# Tuning an antibody Fv against OsmY

The target is osmotically-inducible protein OsmY from Paraburkholderia: MPTDASAQSQSIAASPARNRPDSELVRDVRRALARTPNLHSTAIHVQARRGVVTLTGWVPQRAQVQRAGSVARSVRGVRQVINHLNVRTRGASGH

The starting Fv, numbered sequentially along each chain: VH: EVQLVESGGGLVQPGGSLRLSCAASGFTFSSSDMNWVRQAPGKGLEWVSWIANKGRNTYYADSVKGRFTISRDNAKNSLSLQMNSLRDEDTAVYYCARDTLSAITFNMDVWGQGTTVTVSS VL: DIQMTQSPSSVSASVGDRVTITCRASQGILNGLAWYQQKPGKAPKFLIYAGKKLHSGVPSRFSGSGSGTDFTLTISSLQPEDFATYYCLQAYSDDDTFGGGTKVEIK

Computed backbone of the complex, before any changes:
């Protein structure tokens, strides 16, 4: 089977069915983040446009930044993840 | 240098078809999303269509849905627009434009010089 | 569909004048707005992205402001080379939408 990039006879654009609605992408990414062990997802804001997911907000640990990005990328229909998550580290001092 | 060159414009009758091409050079074409934008004589800019870098996703303006088909051949660094069922209002200069990826904005940062399509009975 | 209403449709101004062009979205687009300049017979030129950030090489007399629905392009001191038509573009939704354009004429 020819690859999409090399086909000369392609009169078939990428099907409209392959464009997942942005709202469905956001929903599925948020669900995937919420189900991920060792990931505090409640402060993560998720946006999607044309299959590109943007993560903003914060997580408590640096490892969670990469974890959130990998989880988002694994969702079907996500073409790319723009990861703008910050780390908010709670100091150990005080109580 | 980054360059986009459109071709394939011409005179066509209403109901006819035309295929535009855009040759890209000076950048990694397969990494960039691409657009077509048109401008009718004396009128403003109208976005027509967009295609993802891998060619699997597309969007179209309502005015052209079902009549126009955007495609790309990443091996040939070529973007195409197949235009069917042409109407008088499709008369315009057609530009191809490279999209830059931004979480906040998508910007058409490189444009060709355009190719003219005239739909006239 | 997000409609972009651009005003005024044209303005005549003298060199050195402050020129303000507005663009209003029919719904919130955060800062998903760009500005383009087009001179007659030429392809559009990218000026401003994210509502206010200048593209490389754009003179500092150009500035953008606004967020949400109301956006402004300002030319602080109009120069002869600024004669052109200016367009806003919303790049928030999957369908891009241009404003109707503002023609700036130099007296």
């Amino acid at each position: 089977m020819p690859t999409d990039a090399s086909a000369q006879s392609q009169s078939i654009a990428a099907s409209p069915a392959r464009n997942r609605p942005d709202s469905e992408l956001v929903r599925d990414v948020r669900r995937a983040l919420a189900r991920t062990p060792n990931l505090h997802s409640t402060a993560i804001h998720v946006q999607a446009r044309r299959g590109v997911v943007t993560l903003t907000g914060w997580v408590p640990q640096r490892a969670q930044v990469q974890r959130a990005g990998s989880v988002a990328r694994s969702v079907r229909g996500v073409r790319q993840v723009i990861n703008h998550l910050n780390v908010r580290t709670r100091g150990a001092s005080g109580h | 240098e980054v360059q986009l060159v459109e071709s394939g414009g011409g005179l066509v009758q209403p109901g006819g078809s035309l295929r535009l091409s855009c040759a890209a050079s000076g950048f990694t074409f397969s990494s960039s999303d691409m657009n077509w934008v048109r401008q009718a004589p004396g009128k403003g800019l109208e976005w027509v269509s967009w295609i993802a870098n891998k060619g699997r996703n597309t969007y179209y303006a309502d005015s052209v849905k079902g009549r126009f088909t955007i495609s790309r051949d990443n091996a040939k660094n070529s973007l195409s627009l197949q235009m069917n069922s042409l109407r008088d209002e499709d008369t315009a200069v057609y530009y191809c434009a490279r999209d830059t990826l931004s979480a906040i904005t998508f910007n058409m940062d490189v444009w060709g010089q355009g190719t003219t399509v005239t739909v006239s009975s | 569909d997000i409609q972009m209403t651009q005003s005024p449709s044209s303005v005549s101004a003298s060199v050195g004048d402050r020129v303000t062009i507005t663009c209003r979205a029919s719904q919130g687009i955060l800062n998903g707005l760009a500005w383009y300049q087009q001179k007659p017979g030429k392809a559009p030129k990218f000026l401003i992205y994210a509502g206010k950030k200048l593209h490389s090489g754009v003179p500092s007399r150009f500035s953008g402001s606004g967020s949400g629905t109301d956006f402004t392009l300002t030319i602080s001191s109009l120069q002869p080379e600024d004669f052109a038509t200016y367009y806003c573009l919303q790049a928030y939704s999957d369908d891009d939408t241009f404003g109707g354009g503002t023609k700036v004429e130099i007296k």

All structures and binding changes here are computed predictions, not laboratory measurements.

## Variant 1

Could A to S at heavy-chain position 103, with Y to W at light-chain position 92, weaken the interaction? Yes, predicted binding falls below the starting design, our reference. Heavy-chain A103 only grazes target T54, I82 and H84, while light-chain Y92 hydrogen-bonds through its backbone to target R49. The variant has no dependable pose, so the cause is unclear.

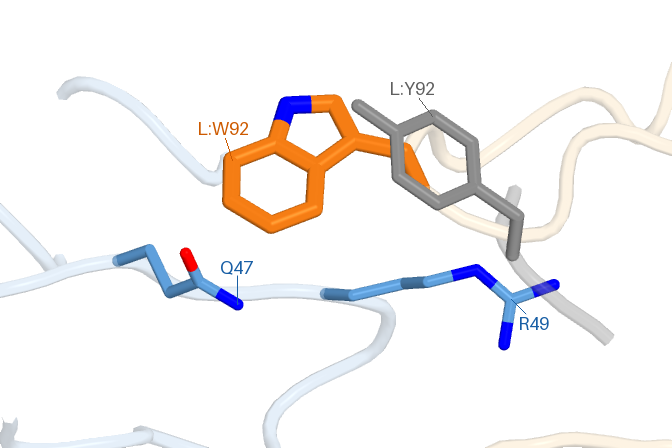
Light-chain Y to W at position 92, old side chain gray and new orange, with target Q47 and R49 in blue. Only one of the repeated predictions is pictured each time, with dashes for its possible hydrogen bonds; a bond that most other predictions lack is treated as absent in the text.

## Variant 2

Is R to Q at heavy-chain position 56, with Y to W at light-chain position 92, deleterious? Yes, it is predicted to be. Heavy-chain R56 merely brushes target R18, and the new contacts are uncertain. Suspicion falls on the recurring bulky tryptophan, though it has not been tested alone.

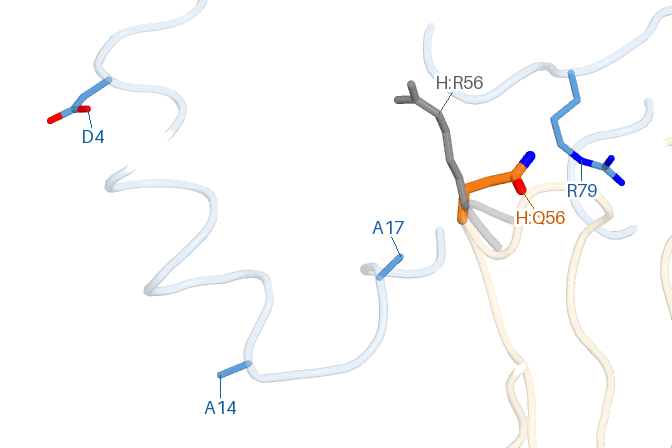
Heavy-chain R to Q at position 56, with target A14, A17 and R79.

## Variant 3

Put plainly, do heavy-chain D to Q at position 33 and D to E at position 99 help or harm? They harm predicted binding greatly. The original aspartates form salt bridges with target R79 and R50, respectively. No reliable pose emerges, but glutamine removes a charge that glutamate keeps, making position 33 the likelier culprit.

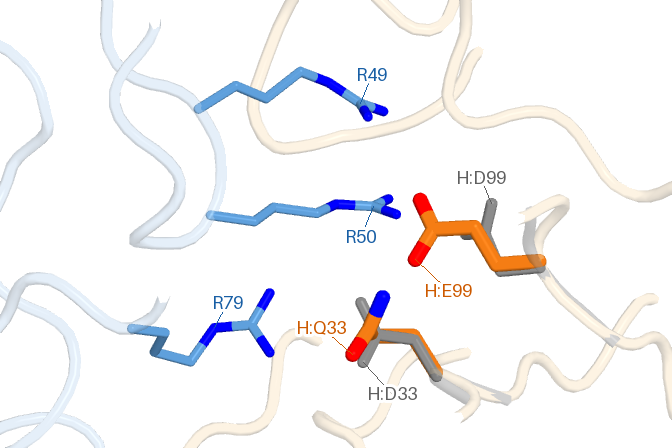
Heavy-chain D to Q at position 33 and D to E at position 99, overlaid on the reference pose with target R49, R50 and R79.

## Variant 4

How does D to E at heavy-chain position 33, with Y to W at light-chain position 92, affect binding? It severely impairs modelled binding, leaving the pose unresolved. Glutamate keeps the charge, but its extra length may misalign the bridge to target R79. The tryptophan could also contribute.

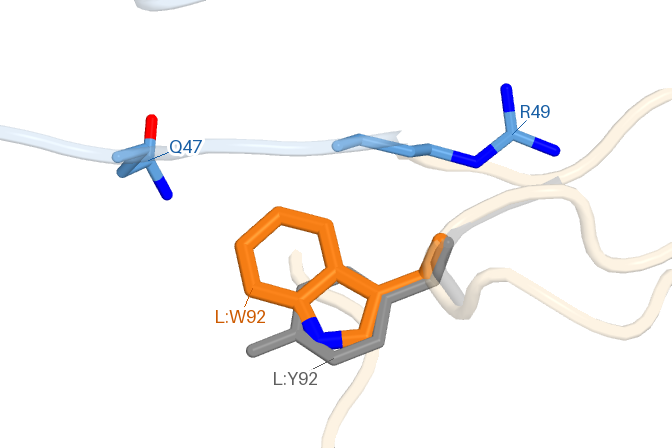
Light-chain Y to W at position 92, overlaid on the reference pose with target Q47 and R49.

## Variant 5

What does L to W at heavy-chain position 101, with Y to E at light-chain position 92, do to binding? It weakens it, by prediction. Heavy-chain L101 rests against target V52 and Q80, where tryptophan may be too large. Losing the light-chain ring could matter too, but there is no trustworthy pose to check.

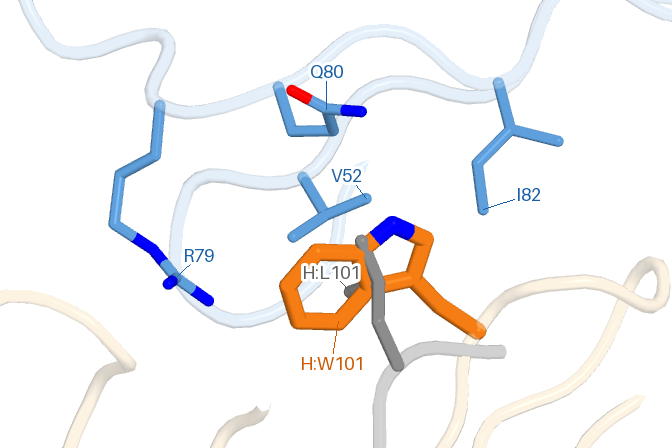
Heavy-chain L to W at position 101, with target V52, Q80 and I82.

## Variant 6

Could I to K at heavy-chain position 104, with Y to F at light-chain position 92, weaken the interaction? Unlikely; it is expected to strengthen it, and this variant becomes the reference. Heavy-chain I104 has no stable contact, whereas lysine grazes target I82 and H84. Light-chain F92 loses the backbone bond to target R49 and only skims that residue and Q47. The pose shifts and heavy-chain F106 settles against target I82, a hydrophobic contact that may explain the gain.

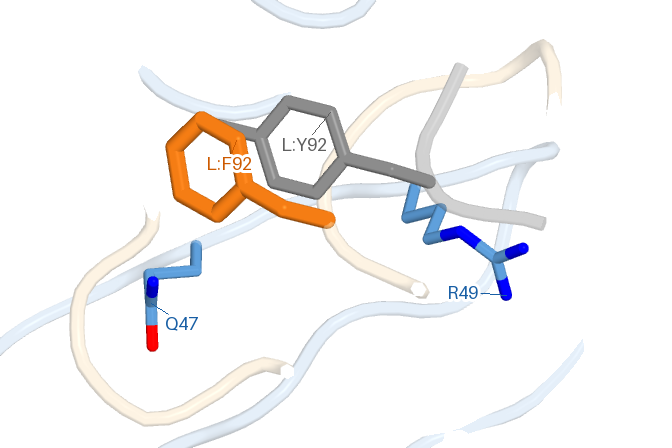
Light-chain Y to F at position 92, with target Q47 and R49.

## Variant 7

Is A to Y at heavy-chain position 52, with D to E at light-chain position 96, deleterious? Yes, the predicted loss is large. Heavy-chain A52 lies against target R79, and light-chain D96 forms salt bridges with target R49 and R50. The variant cannot be placed reliably; longer side chains may crowd these arginines.

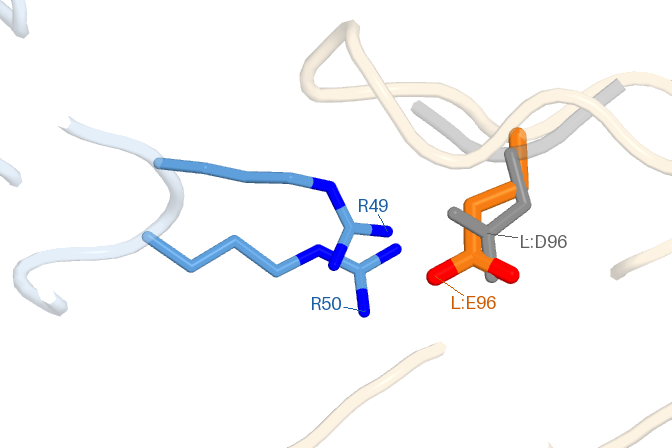
Light-chain D to E at position 96, overlaid on the reference pose with target R49 and R50.

## Variant 8

Does N to R at heavy-chain position 57, with D to S at light-chain position 94, help or harm? It helps predicted binding, and both replacements join the reference. Heavy-chain position 57 trades a hydrogen bond to target N19 for bonds to the target backbone at R18 and G77. It also lies along target R18 and R79 despite their like charge, while heavy-chain W50 loses touch with R79.

Light-chain D94 sits near the acidic target D22. Serine hydrogen-bonds to it instead, plausibly relieving repulsion, and keeps the bonds to target R50. Heavy-chain Y59 and light-chain F92 gain hydrogen bonds to target R20 and Q47, respectively.

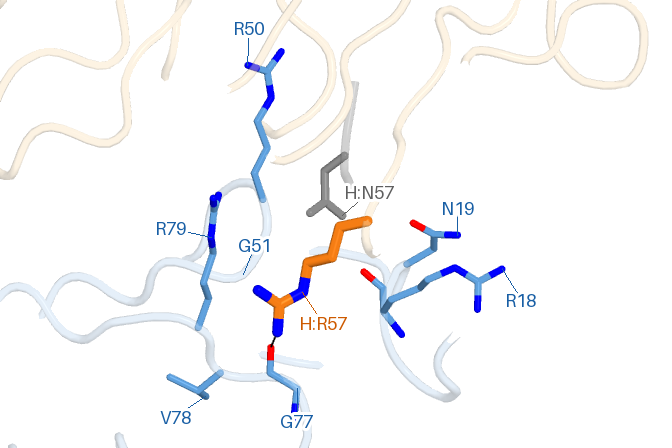
Heavy-chain N to R at position 57, with target R18, N19, G77 and R79.

## Variant 9

How do heavy-chain W to Q at position 50 and T to H at position 58 affect binding? They sharply impair computed binding. Glutamine still touches target R50 and adds a hydrogen bond, while histidine holds target N19 only through its backbone, losing threonine's side-chain bond. Heavy-chain D99 loses its salt bridge to target R50, and the bonds to target R20 and Q47 vanish. The tryptophan may hold R50 in place for its partners.

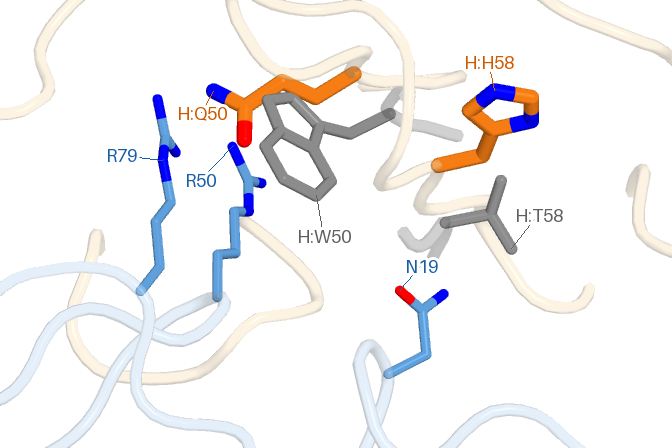
Heavy-chain W to Q at position 50 and T to H at position 58, with target N19, R50 and R79.

## Variant 10

What do heavy-chain D to W at position 33 and Y to D at position 59 do to binding? They weaken it greatly in the prediction, and no clear pose remains. The likely costs are the salt bridge to target R79 and the tyrosine, which leans on target R50 and hydrogen-bonds to the target backbone at R20.

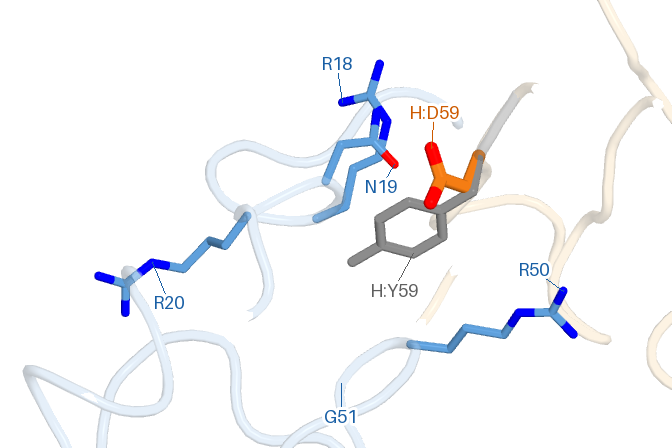
Heavy-chain Y to D at position 59, overlaid on the reference pose with target N19, R20 and R50.

## Variant 11

Could Y to N at heavy-chain position 59, with A to W at light-chain position 91, weaken the interaction? Yes, a steep drop is predicted. The new contacts are uncertain, but asparagine lacks tyrosine's ring and reach, and tryptophan may disturb the backbone bond from light-chain A91 to target R49.

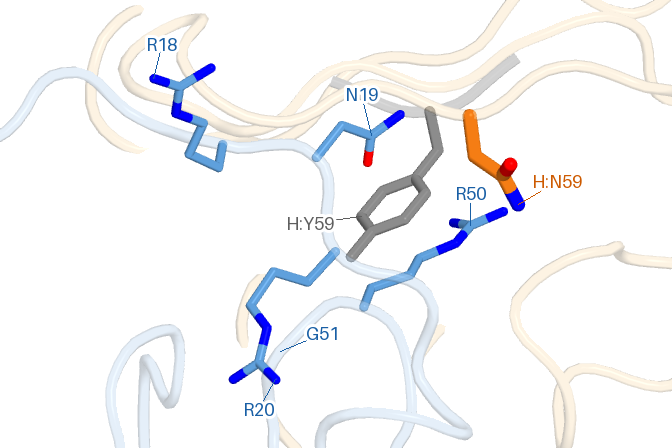
Heavy-chain Y to N at position 59, with target N19, R20 and R50.

## Variant 12

Are light-chain F to R at position 92 and S to L at position 94 deleterious? Yes, modelled binding is far poorer, with no settled pose. Arginine replaces a ring resting on target Q47 and may repel target R49. Leucine has no hydroxyl to bond with target D22.

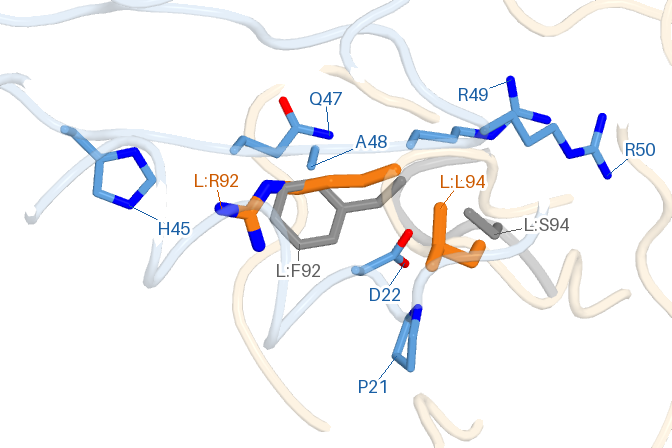
Light-chain F to R at position 92 and S to L at position 94, overlaid on the reference pose with target D22, Q47, R49 and R50.

## Variant 13

Does D to E at heavy-chain position 99, with G to F at light-chain position 32, help or harm? It is predicted to help, and the reference takes both replacements. The longer acid reaches target R49 as well as R50. Phenylalanine covers target Q47 and T54, where glycine makes no lasting contact. Heavy-chain N35 and W47 also engage target R50, and heavy-chain K104 presses against target I82. Glutamate's fit here strengthens the suspicion that losing heavy-chain D33 hurts variant 3.

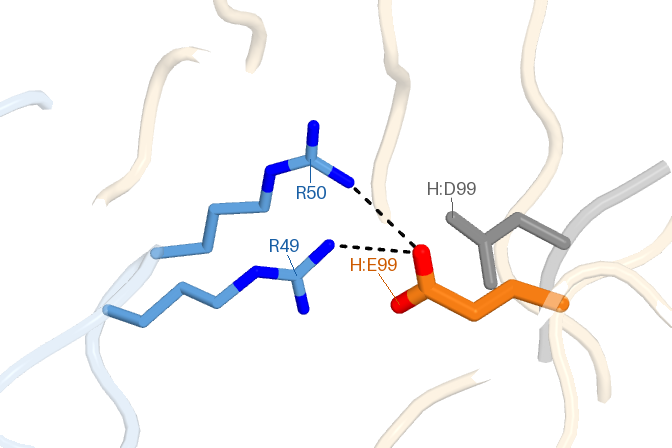
Heavy-chain D to E at position 99, with target R49 and R50.

## Variant 14

How does S to T at heavy-chain position 102, with A to L at light-chain position 91, affect binding? It leaves predicted binding about unchanged, so the reference stays. Neither serine nor threonine steadily contacts the target. Leucine keeps alanine's packing and backbone bond with target R49, so its extra bulk apparently adds little.

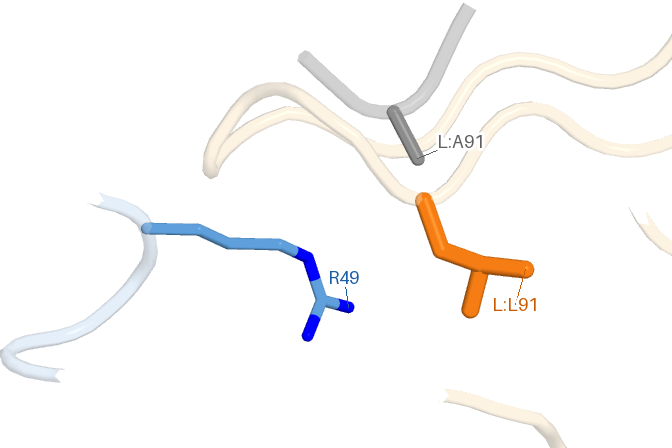
Light-chain A to L at position 91, with target R49.

## Variant 15

What do heavy-chain S to Y at position 32 and S to T at position 102 do to binding? They are expected to weaken it. Direct contacts offer no explanation, since neither position engages the target before or after. Yet heavy-chain N35, N53 and E99 lose their links to target R50, R79 and R49, respectively. Because variant 14 tolerates the threonine, the tyrosine may be disturbing neighbouring loops.

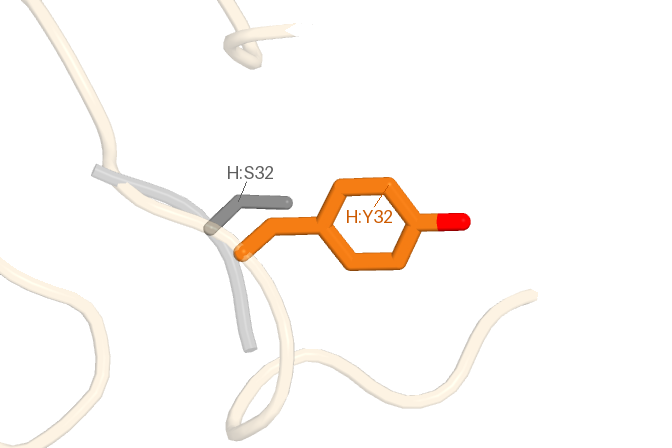
Heavy-chain S to Y at position 32, with no target residue near enough to draw.

## Variant 16

Could G to E at heavy-chain position 55, with A to L at light-chain position 91, weaken the interaction? Unlikely; predicted binding stays similar, and neither replacement is kept. Glutamate gives up only glycine's faint touch on target A14, and leucine again preserves the contacts with target R49.

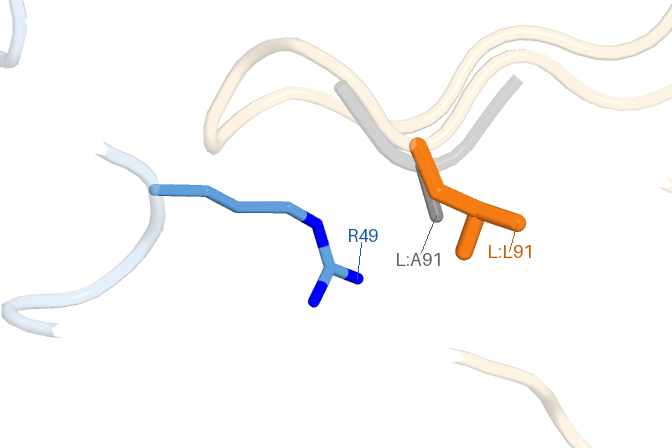
Light-chain A to L at position 91, with target R49.

## What OsmY wants from a binder

The best design overall is variant 13: VH: EVQLVESGGGLVQPGGSLRLSCAASGFTFSSSDMNWVRQAPGKGLEWVSWIANKGRRTYYADSVKGRFTISRDNAKNSLSLQMNSLRDEDTAVYYCARETLSAKTFNMDVWGQGTTVTVSS VL: DIQMTQSPSSVSASVGDRVTITCRASQGILNFLAWYQQKPGKAPKFLIYAGKKLHSGVPSRFSGSGSGTDFTLTISSLQPEDFATYYCLQAFSSDDTFGGGTKVEIK

It carries heavy-chain R57, E99 and K104 and light-chain F32, F92 and S94. Its predicted binding is far better than the starting design's, with moderate confidence in the modelled interface. The replacements arrive in pairs, so none earns sole credit.

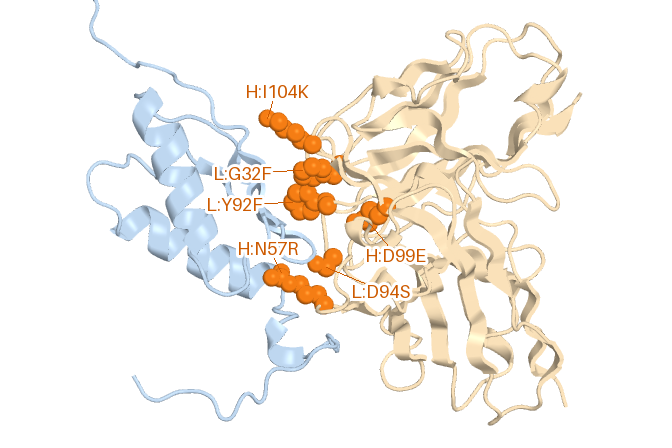
The final complex, target pale blue and binder pale orange, with side chains changed from the start as orange spheres.

The predictions favor well-placed acids facing the target's arginines: heavy-chain D33 for target R79, and heavy-chain E99 with light-chain D96 for target R49 and R50. They also favor aromatic packing, with heavy-chain W50 and Y59 on target R50, heavy-chain F106 on target V52 and I82, and light-chain F32 and F92 on target Q47. A small, neutral hydrogen-bonding side chain suits light-chain position 94 beside target D22, while long basic ones at heavy-chain positions 57 and 104 can reach the target backbone.

The predictions disfavor variants that replace heavy-chain D33, strip the rings from around target R50, or put tryptophan or a charge at light-chain position 92. Large aromatics at heavy-chain positions 32, 52 and 101 and light-chain position 91 also look risky.